# Side-chain replacements in a minibinder against a DUF190 protein

The target was a DUF190 domain-containing protein from Larsenimonas.

Target sequence: MNGFEVLFMAPEGRRHQGEQVLEKVISLASELGINSYTRRLDTEAQGQNGRTHSAHFFELADRPEEVMFVLDDHHCNELIKVVTAAELPLFCLKRPIEYWQLGATT

Starting binder: SDPNDRYLLSVFVFFEGESKRVDVYEDEDGDVVAYLYDEDDNFIEELDHPEEEEVVREGDVEEILGFFYAILN

Co-folded model of the target and the binder:
Amino acid sequence: MNGFEVLFMAPEGRRHQGEQVLEKVISLASELGINSYTRRLDTEAQGQNGRTHSAHFFELADRPEEVMFVLDDHHCNELIKVVTAAELPLFCLKRPIEYWQLGATT
Amino acid sequence: SDPNDRYLLSVFVFFEGESKRVDVYEDEDGDVVAYLYDEDDNFIEELDHPEEEEVVREGDVEEILGFFYAILN
């Protein structure tokens, strides 16, 4: 199957209009029928080779937090559309992927 | 963008009151090219940075996002 990895990133606990932005992304996705996601909290901005990332928006005490979806083209476009309309202050990376469900009976 | 280019990724930056998108492709020569659009899908400019190919091909998520965020500011 062809689809997209769609990853949203913001500083941990970032709020917009009283609501945590990544929680809002999850809520908007749920309204579209998207209920499967992966959530991660980076402990530090440091790579495996010992270098520390110096992202300007993460430099102080805020850790990057990530919410990732694997979506077909339609859901990917709809999710990005509603997140854009909500004007949430965050970053998004979208990449094409191939995926399939192994071992499943259809 | 050129129909012969291969789509690699998009970066979206949603900052208060502003939304920008970078679409990144591999052209027919195998070079990385990046295009900047506003929130209405109007083309703004081609981004031409000497490190963009290395970052796009070898960077992790934070490196890619940090690189394009830095270029846009």
């Amino acid at each position: 199957m062809n689809g997209f990895e769609v990853l949203f990133m913001a500083p941990e606990g970032r709020r917009h209009q009283g609501e945590q932005v990544l929680e809002k992304v999850i809520s908007l996705a749920s309204e579209l029928g998207i209920n499967s996601y992966t959530r991660r909290l980076d402990t530090e901005a440091q790579g495996q080779n010992g270098r520390t990332h110096s992202a300007h928006f993460f430099e102080l005490a805020d850790r990057p937090e990530e919410v990732m979806f694997v979506l077909d083209d339609h859901h990917c476009n709809e999710l990005i559309k509603v997140v854009t309309a909500a004007e949430l202050p965050l970053f998004c990376l979208k990449r094409p992927i191939e995926y399939w469900q192994l071992g499943a009976t259809t | 963008s050129d129909p012969n280019d291969r789509y690699l990724l998009s970066v979206f930056v949603f900052f208060e009151g502003e939304s920008k998108r970078v679409d990144v492709y591999e052209d027919e020569d195998g070079d990385v090219v990046a295009y900047l659009y506003d929130e209405d899908d109007n083309f703004i400019e081609e981004l031409d940075h000497p490190e963009e190919e290395e970052v796009v091909r070898e960077g992790d998520v934070e490196e890619i996002l940090g690189f394009f965020y830095a270029i846009l500011n």

All structures and outcomes described here are computational predictions from a structural model, plausible but not verified by experiment.

Trial 1. The binder replacements L8V+E62D were strongly disfavored by the calculation relative to the starting design, which served as the reference. L8 had only grazed target R95 and P96, while E62 had rested against target M9 and P64, close to the like charges of target D42 and E66. Aspartate kept that charge on a shorter side chain. No reliable complex emerged, so the new contacts were unknown.

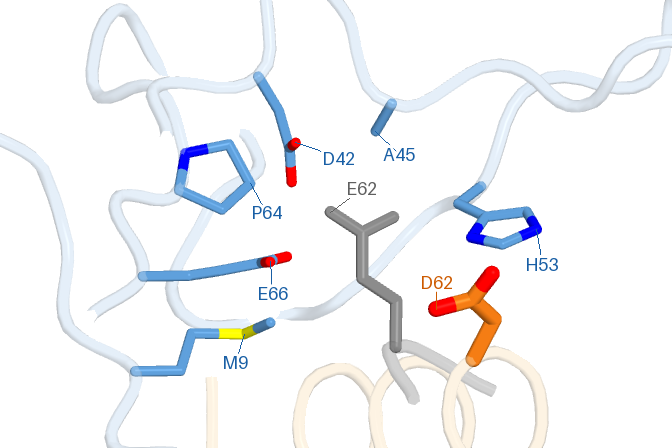
E62D overlaid on the earlier pose near target M9, D42 and P64, with the old side chain gray, the new one orange and target residues blue. Each close-up shows one of several predicted models, with close polar atoms joined by dashes; the text follows the consensus of the predictions, so the two can differ.

Trial 2. With V11I+V61D, predicted binding was much weaker, and the model could not place the binder with confidence. V11 had lightly touched target C92 and L93, and V61 had packed against target L7 and L93. A carboxylate beside these leucines was probably costly, although its effect could not be separated from that of I11.

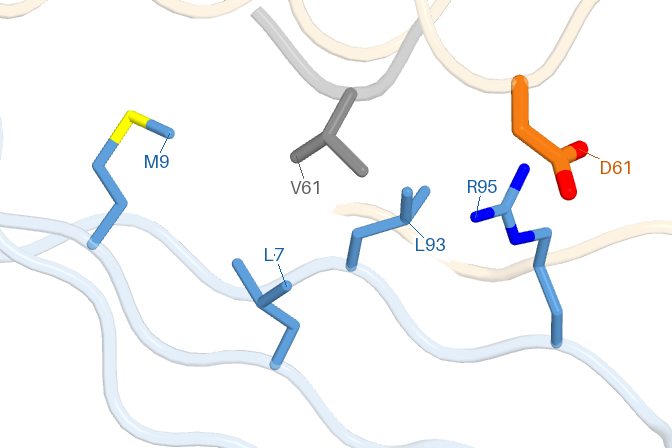
V61D overlaid on the earlier pose near target L7 and L93.

Trial 3. The calculation strongly disfavored L8I+L9N+F14L+E62T and found no dependable binding position. In the binder's first strand, L9 had lain against target L93 and R95, while F14 had contacted target T84 and L90. A polar asparagine and a smaller leucine may have offered these sites too little nonpolar surface.

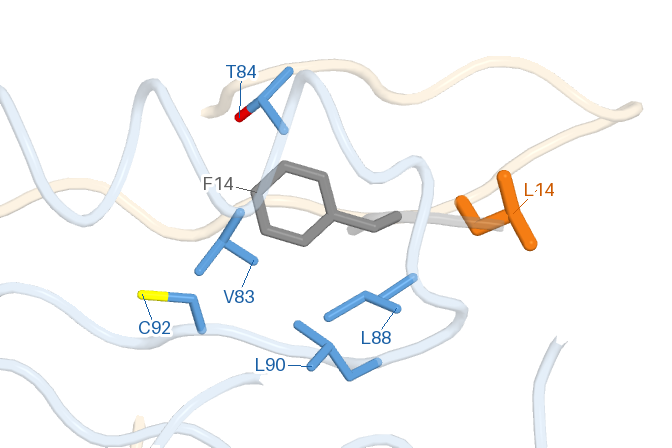
F14L overlaid on the earlier pose near target T84, L88 and L90.

Trial 4. V61L+E63L gave much weaker predicted binding and no trustworthy complex. Both positions lay in the binder's second helix, where E63 had made no lasting target contact. Leucine preserved the hydrophobic character of V61 but may have been too bulky beside target L7 and L93.

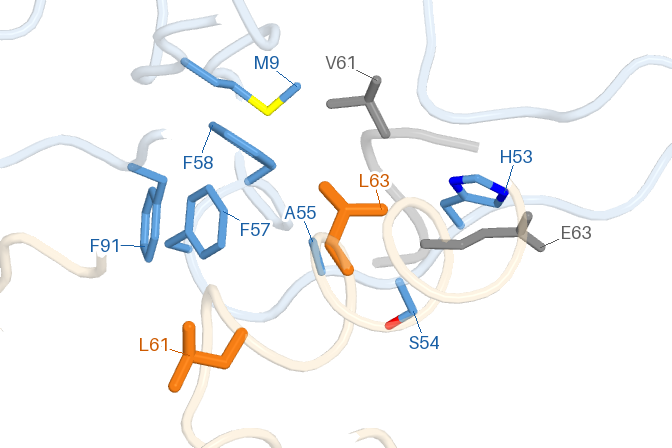
E63L+V61L overlaid on the earlier pose near target M9, H53, F57 and F91.

Trial 5. V11I+E62M was heavily disfavored by the calculation, leaving the binder's position uncertain. Methionine removed the negative charge near target D42 and E66 and might have suited target M9, but no benefit appeared. I11, shared with trial 2, could also have been responsible.

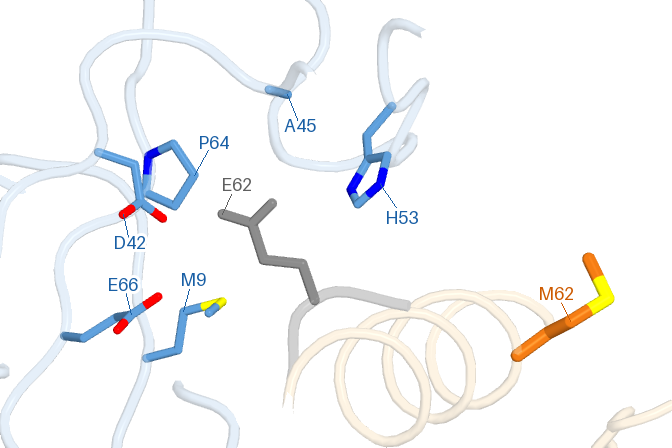
E62M overlaid on the earlier pose near target M9, D42 and P64.

Trial 6. Predicted binding was far weaker for F14R+E63N, with no reliable arrangement of the two chains. Arginine put a charge where the F14 ring had met target T84 and L90. Since E63 had lacked a stable contact, losing the ring seemed the likelier cause.

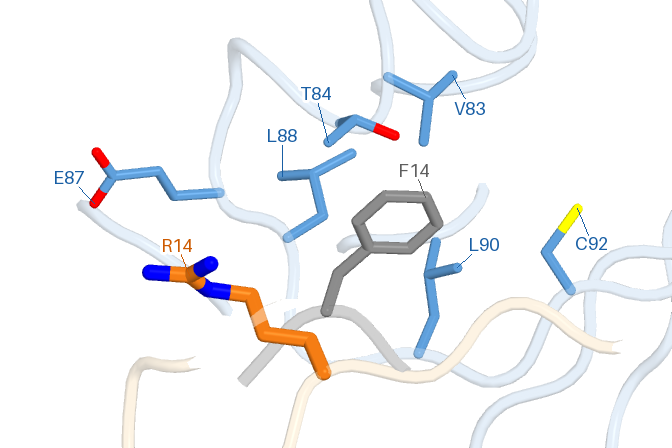
F14R near target T84, L88 and L90.

Trial 7. L9M+S10N+F14K+E63Y was also strongly disfavored, and the calculation settled on no credible complex. S10 had packed against target K94 and formed a backbone hydrogen bond with it. Asparagine may have disturbed this strand pairing, while lysine again placed a charge at the largely nonpolar site of F14.

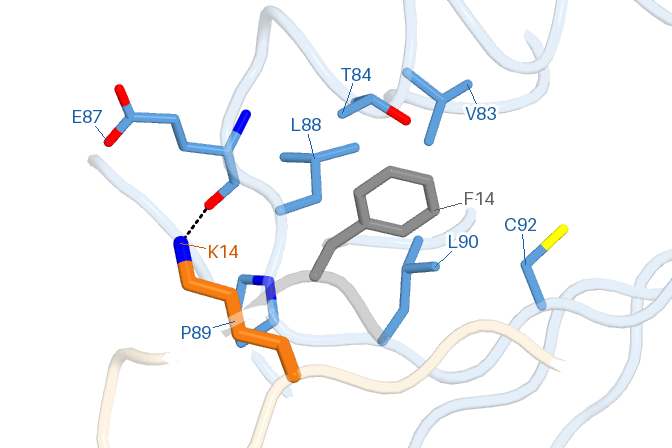
F14K near target T84, L88 and L90.

Trial 8. For L9D+S10V+S19D+E62L, predicted binding was much weaker and the docking uncertain. S19, in the binder's second strand, had only brushed target T84. Aspartate at position 9 might have paired with target R95, but it sacrificed the hydrophobic side chain that had covered target L93, a plausible contributor to the loss.

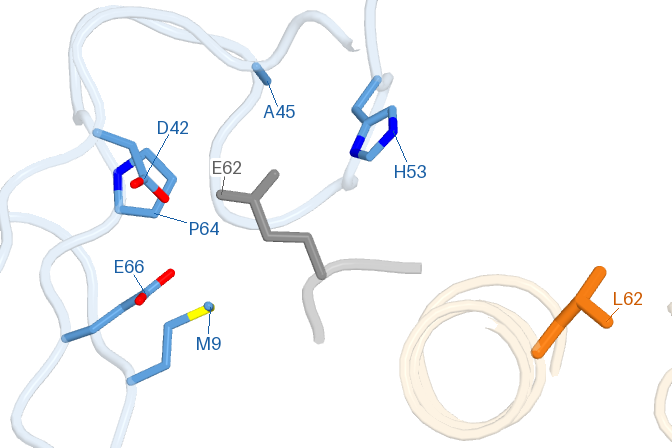
E62L overlaid on the earlier pose near target M9, D42 and P64.

Trial 9. The calculation strongly disfavored V11H+E62S, yielding no dependable complex. Histidine brought a larger, polar ring toward target C92 and L93, while serine was probably too short to reproduce the packing of E62 against target M9 and P64. Either could have mattered.

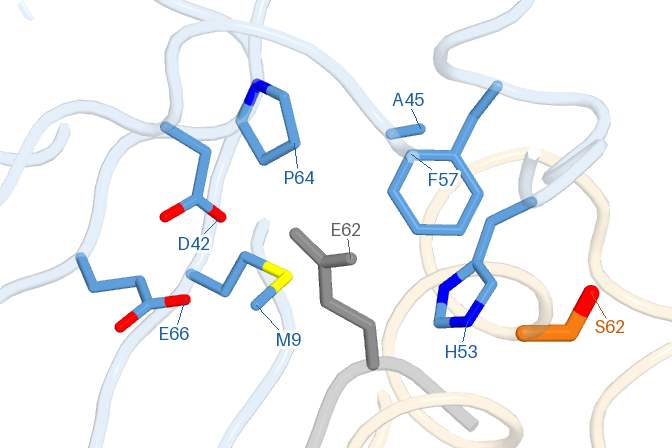
E62S overlaid on the earlier pose near target M9, D42 and P64.

Trial 10. L9M+V61P gave stronger predicted binding and became the reference. Binder M9 kept the contacts with target L93 and R95, P61 kept those with target L7 and L93, and binder I64 now also packed against L93. Proline is compact, nonpolar and often well suited to the beginning of a helix, so it may have fitted where aspartate and leucine had not. Neither replacement was tested alone.

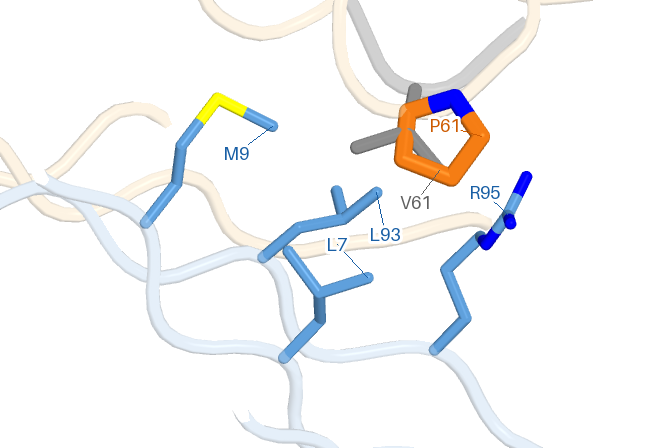
V61P near target L7 and L93.

Trial 11. With F12I+E63S, predicted binding was weaker. F12 had spanned target I80, C92 and K94, whereas isoleucine retained only the packing and backbone hydrogen bond with C92. E63, which in the new reference rested on target H53, gave way to a serine that merely grazed target R51. The lost reach at position 12 suggested that this site preferred a large ring.

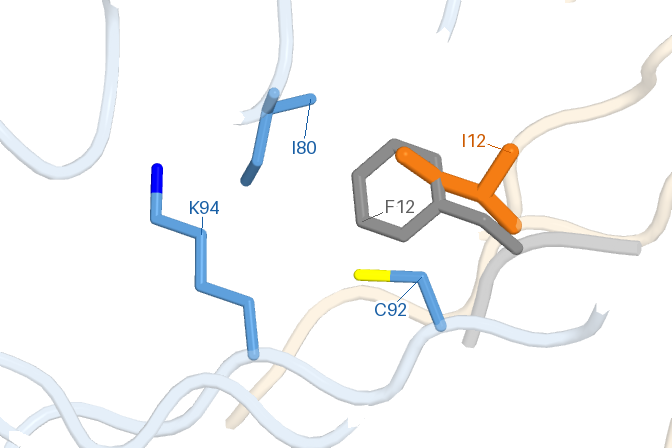
F12I near target I80, C92 and K94.

Trial 12. E51Y+L65W was disfavored by the calculation. Binder position 51 made no lasting contact before or after. L65 had touched target M9, F57, F91 and L93; tryptophan kept M9 and F91 and reached L60, but lost the others. Binder V11 gained target F91, while P61 lost target L93, E63 lost target H53 and Y69 lost target F91. The bulky indole may have displaced the helix.

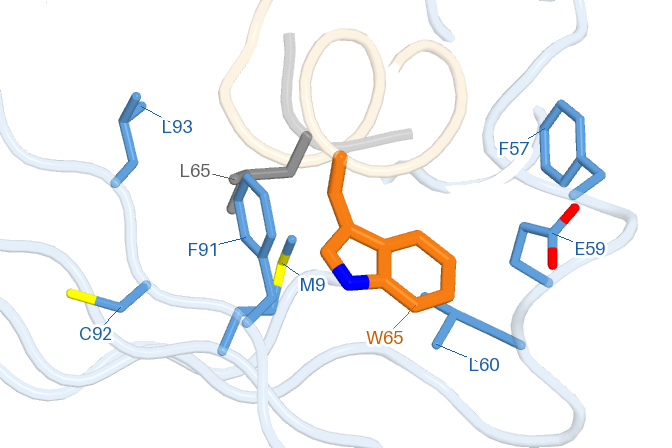
L65W near target M9, F57, L60, F91 and L93.

Trial 13. Predicted binding was far weaker with L8A+M9F+E51G+E62K. Binder A8 and F9 retained their predecessors' contacts, and G51 stayed clear of the target. K62 still touched target M9 and replaced the like-charge encounter with target D42 by a salt bridge. These contacts did not explain the decline, though glycine might have destabilized the binder's first helix.

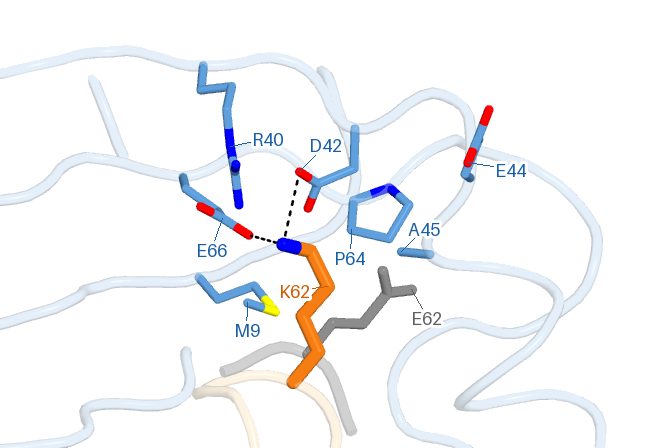
E62K near target M9 and D42.

Trial 14. The calculation strongly disfavored Y7N+L8M. Y7 had packed against target P96, which asparagine hardly reached, while M8 skimmed target R95 and P96 as leucine had. The binder shifted, and E63 lost target H53. Aromatic rings stack well on proline, so the tyrosine had probably helped anchor this end of the strand.

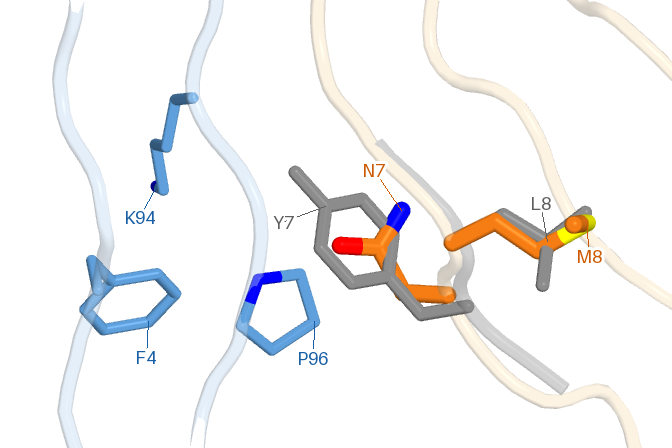
Y7N+L8M near target F4, K94 and P96.

Trial 15. E54D+E62R+E63R+Y69D produced much weaker predicted binding and no reliable complex. E54 had lacked a steady contact, but E62, E63 and Y69 had touched target M9, H53 and F91, respectively. Reversing charges on the second helix while exchanging its tyrosine for a carboxylate may have spoiled that face.

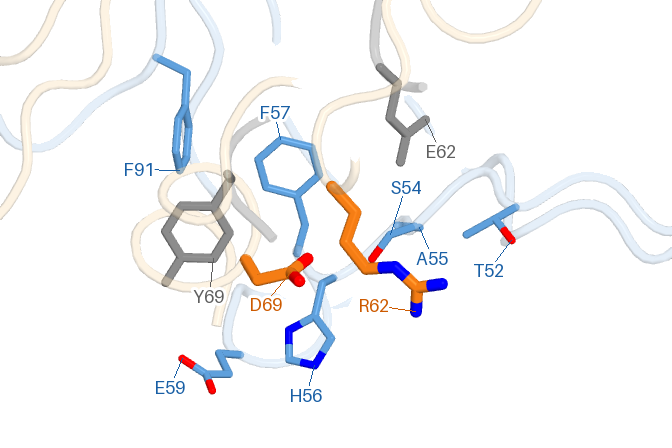
E62R+Y69D overlaid on the earlier pose near target H56, F57 and F91.

Trial 16. Y7H+E51Q+E58L+L65M was strongly disfavored by the calculation, which could not position the binder confidently. E51 and E58 had made no persistent target contacts. Histidine offered target P96 a smaller, more polar ring, and methionine put a longer chain beside target M9 and F91. The cause remained unresolved.

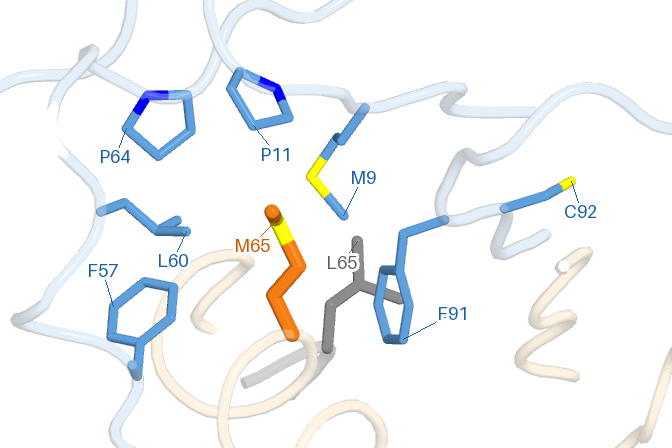
L65M near target M9, F57 and F91.

Trial 17. F14I+E54N+E62L+I64V led to much weaker predicted binding. I14 kept target T84 and the backbone hydrogen bond to target L90, but no longer packed against L90. N54 made no steady contact, while L62 kept target M9 and added target F58 and P64. V64 scarcely reached target L93, and binder P61 and L65 lost it. Poorer coverage of L90 and L93 may have outweighed the gains.

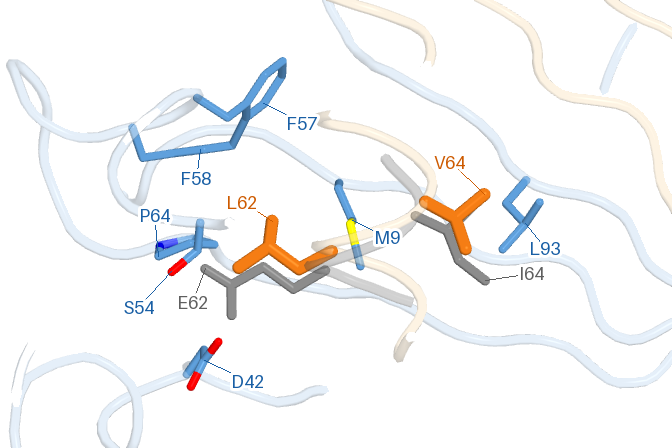
E62L+I64V near target M9, F58, P64 and L93.

Trial 18. The calculation heavily disfavored L8F+F14Y+E62N+G66K and gave no convincing complex. Binder G66 had only brushed target F57, and lysine added length and charge there. Tyrosine kept the ring of F14 but introduced a hydroxyl near target T84 and L90, while asparagine shortened the side chain facing target M9. No single replacement could be blamed.

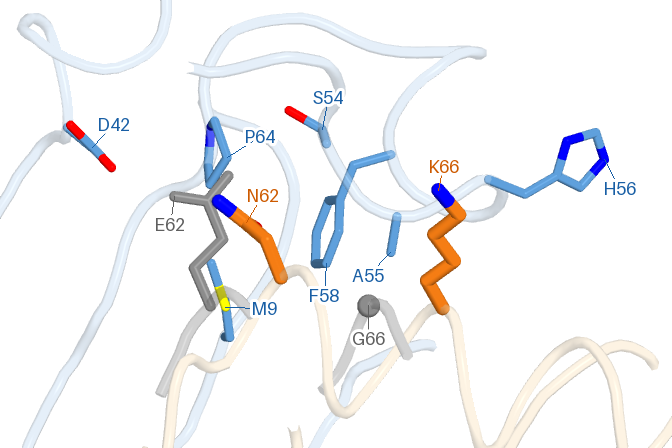
E62N+G66K overlaid on the earlier pose near target M9, D42, S54 and H56.

Trial 19. With F12W+E54R+L65A+G66E, predicted binding was stronger, and the variant became the reference. W12 preserved the contacts with target I80, C92 and K94, including the backbone hydrogen bond to C92. R54 made no steady contact. A65 kept only target F91, binder E66 packed against target S54, and V11 gained target F91 as Y69 lost it. The broad indole may have covered its site better, and alanine may have let the helix settle differently, but the individual contributions were unknown.

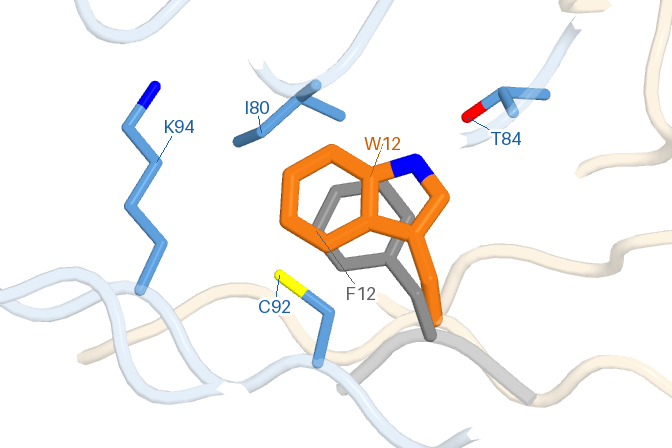
F12W near target I80, C92 and K94.

This last reference was the best design overall, with a confidently modelled interface and stronger predicted binding than the start. It carried L9M+V61P from trial 10 and F12W+E54R+L65A+G66E from trial 19.

Final binder: SDPNDRYLMSVWVFFEGESKRVDVYEDEDGDVVAYLYDEDDNFIEELDHPEEERVVREGDPEEIAEFFYAILN

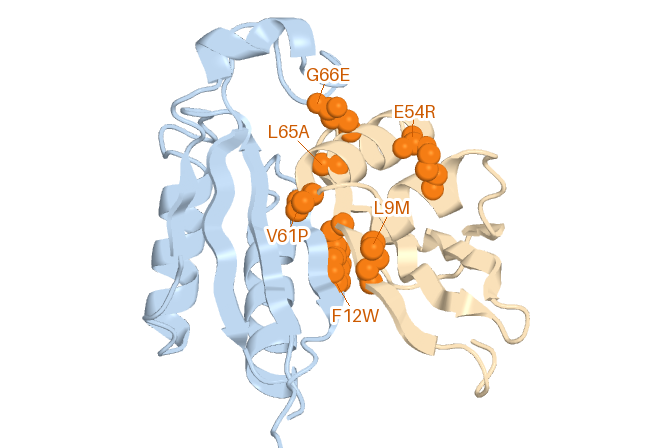
The final complex, with the target pale blue, the binder pale orange and side chains that differ from the start as orange spheres.

The predictions favored a binder strand paired with the target through backbone hydrogen bonds from S10 to target K94, W12 to target C92 and F14 to target L90. Along it, they favored tyrosine at position 7 against target P96, a nonpolar chain such as methionine at 9 against target L93 and R95, and valines at 11 and 13 against target F91. Position 12 suited a large aromatic ring spanning target I80, C92 and K94. Phenylalanine was preferred at 14, where it finally lay against target L88 and P89.

On the binder's second helix, the predictions favored compact, nonpolar residues: proline at 61 against target L7 and L93, and alanine at 65 against target F91. Binder E66 and Y69 completed this face at target S54, H56 and F57. Changes to avoid included charges at 9, 14 or 61, smaller side chains at 7, 12 or 14, and extra bulk at 61 or 65. Every variant that replaced E62 was disfavored, despite the acidic target residues near it. Because replacements always came in combination, each of these preferences remained an inference.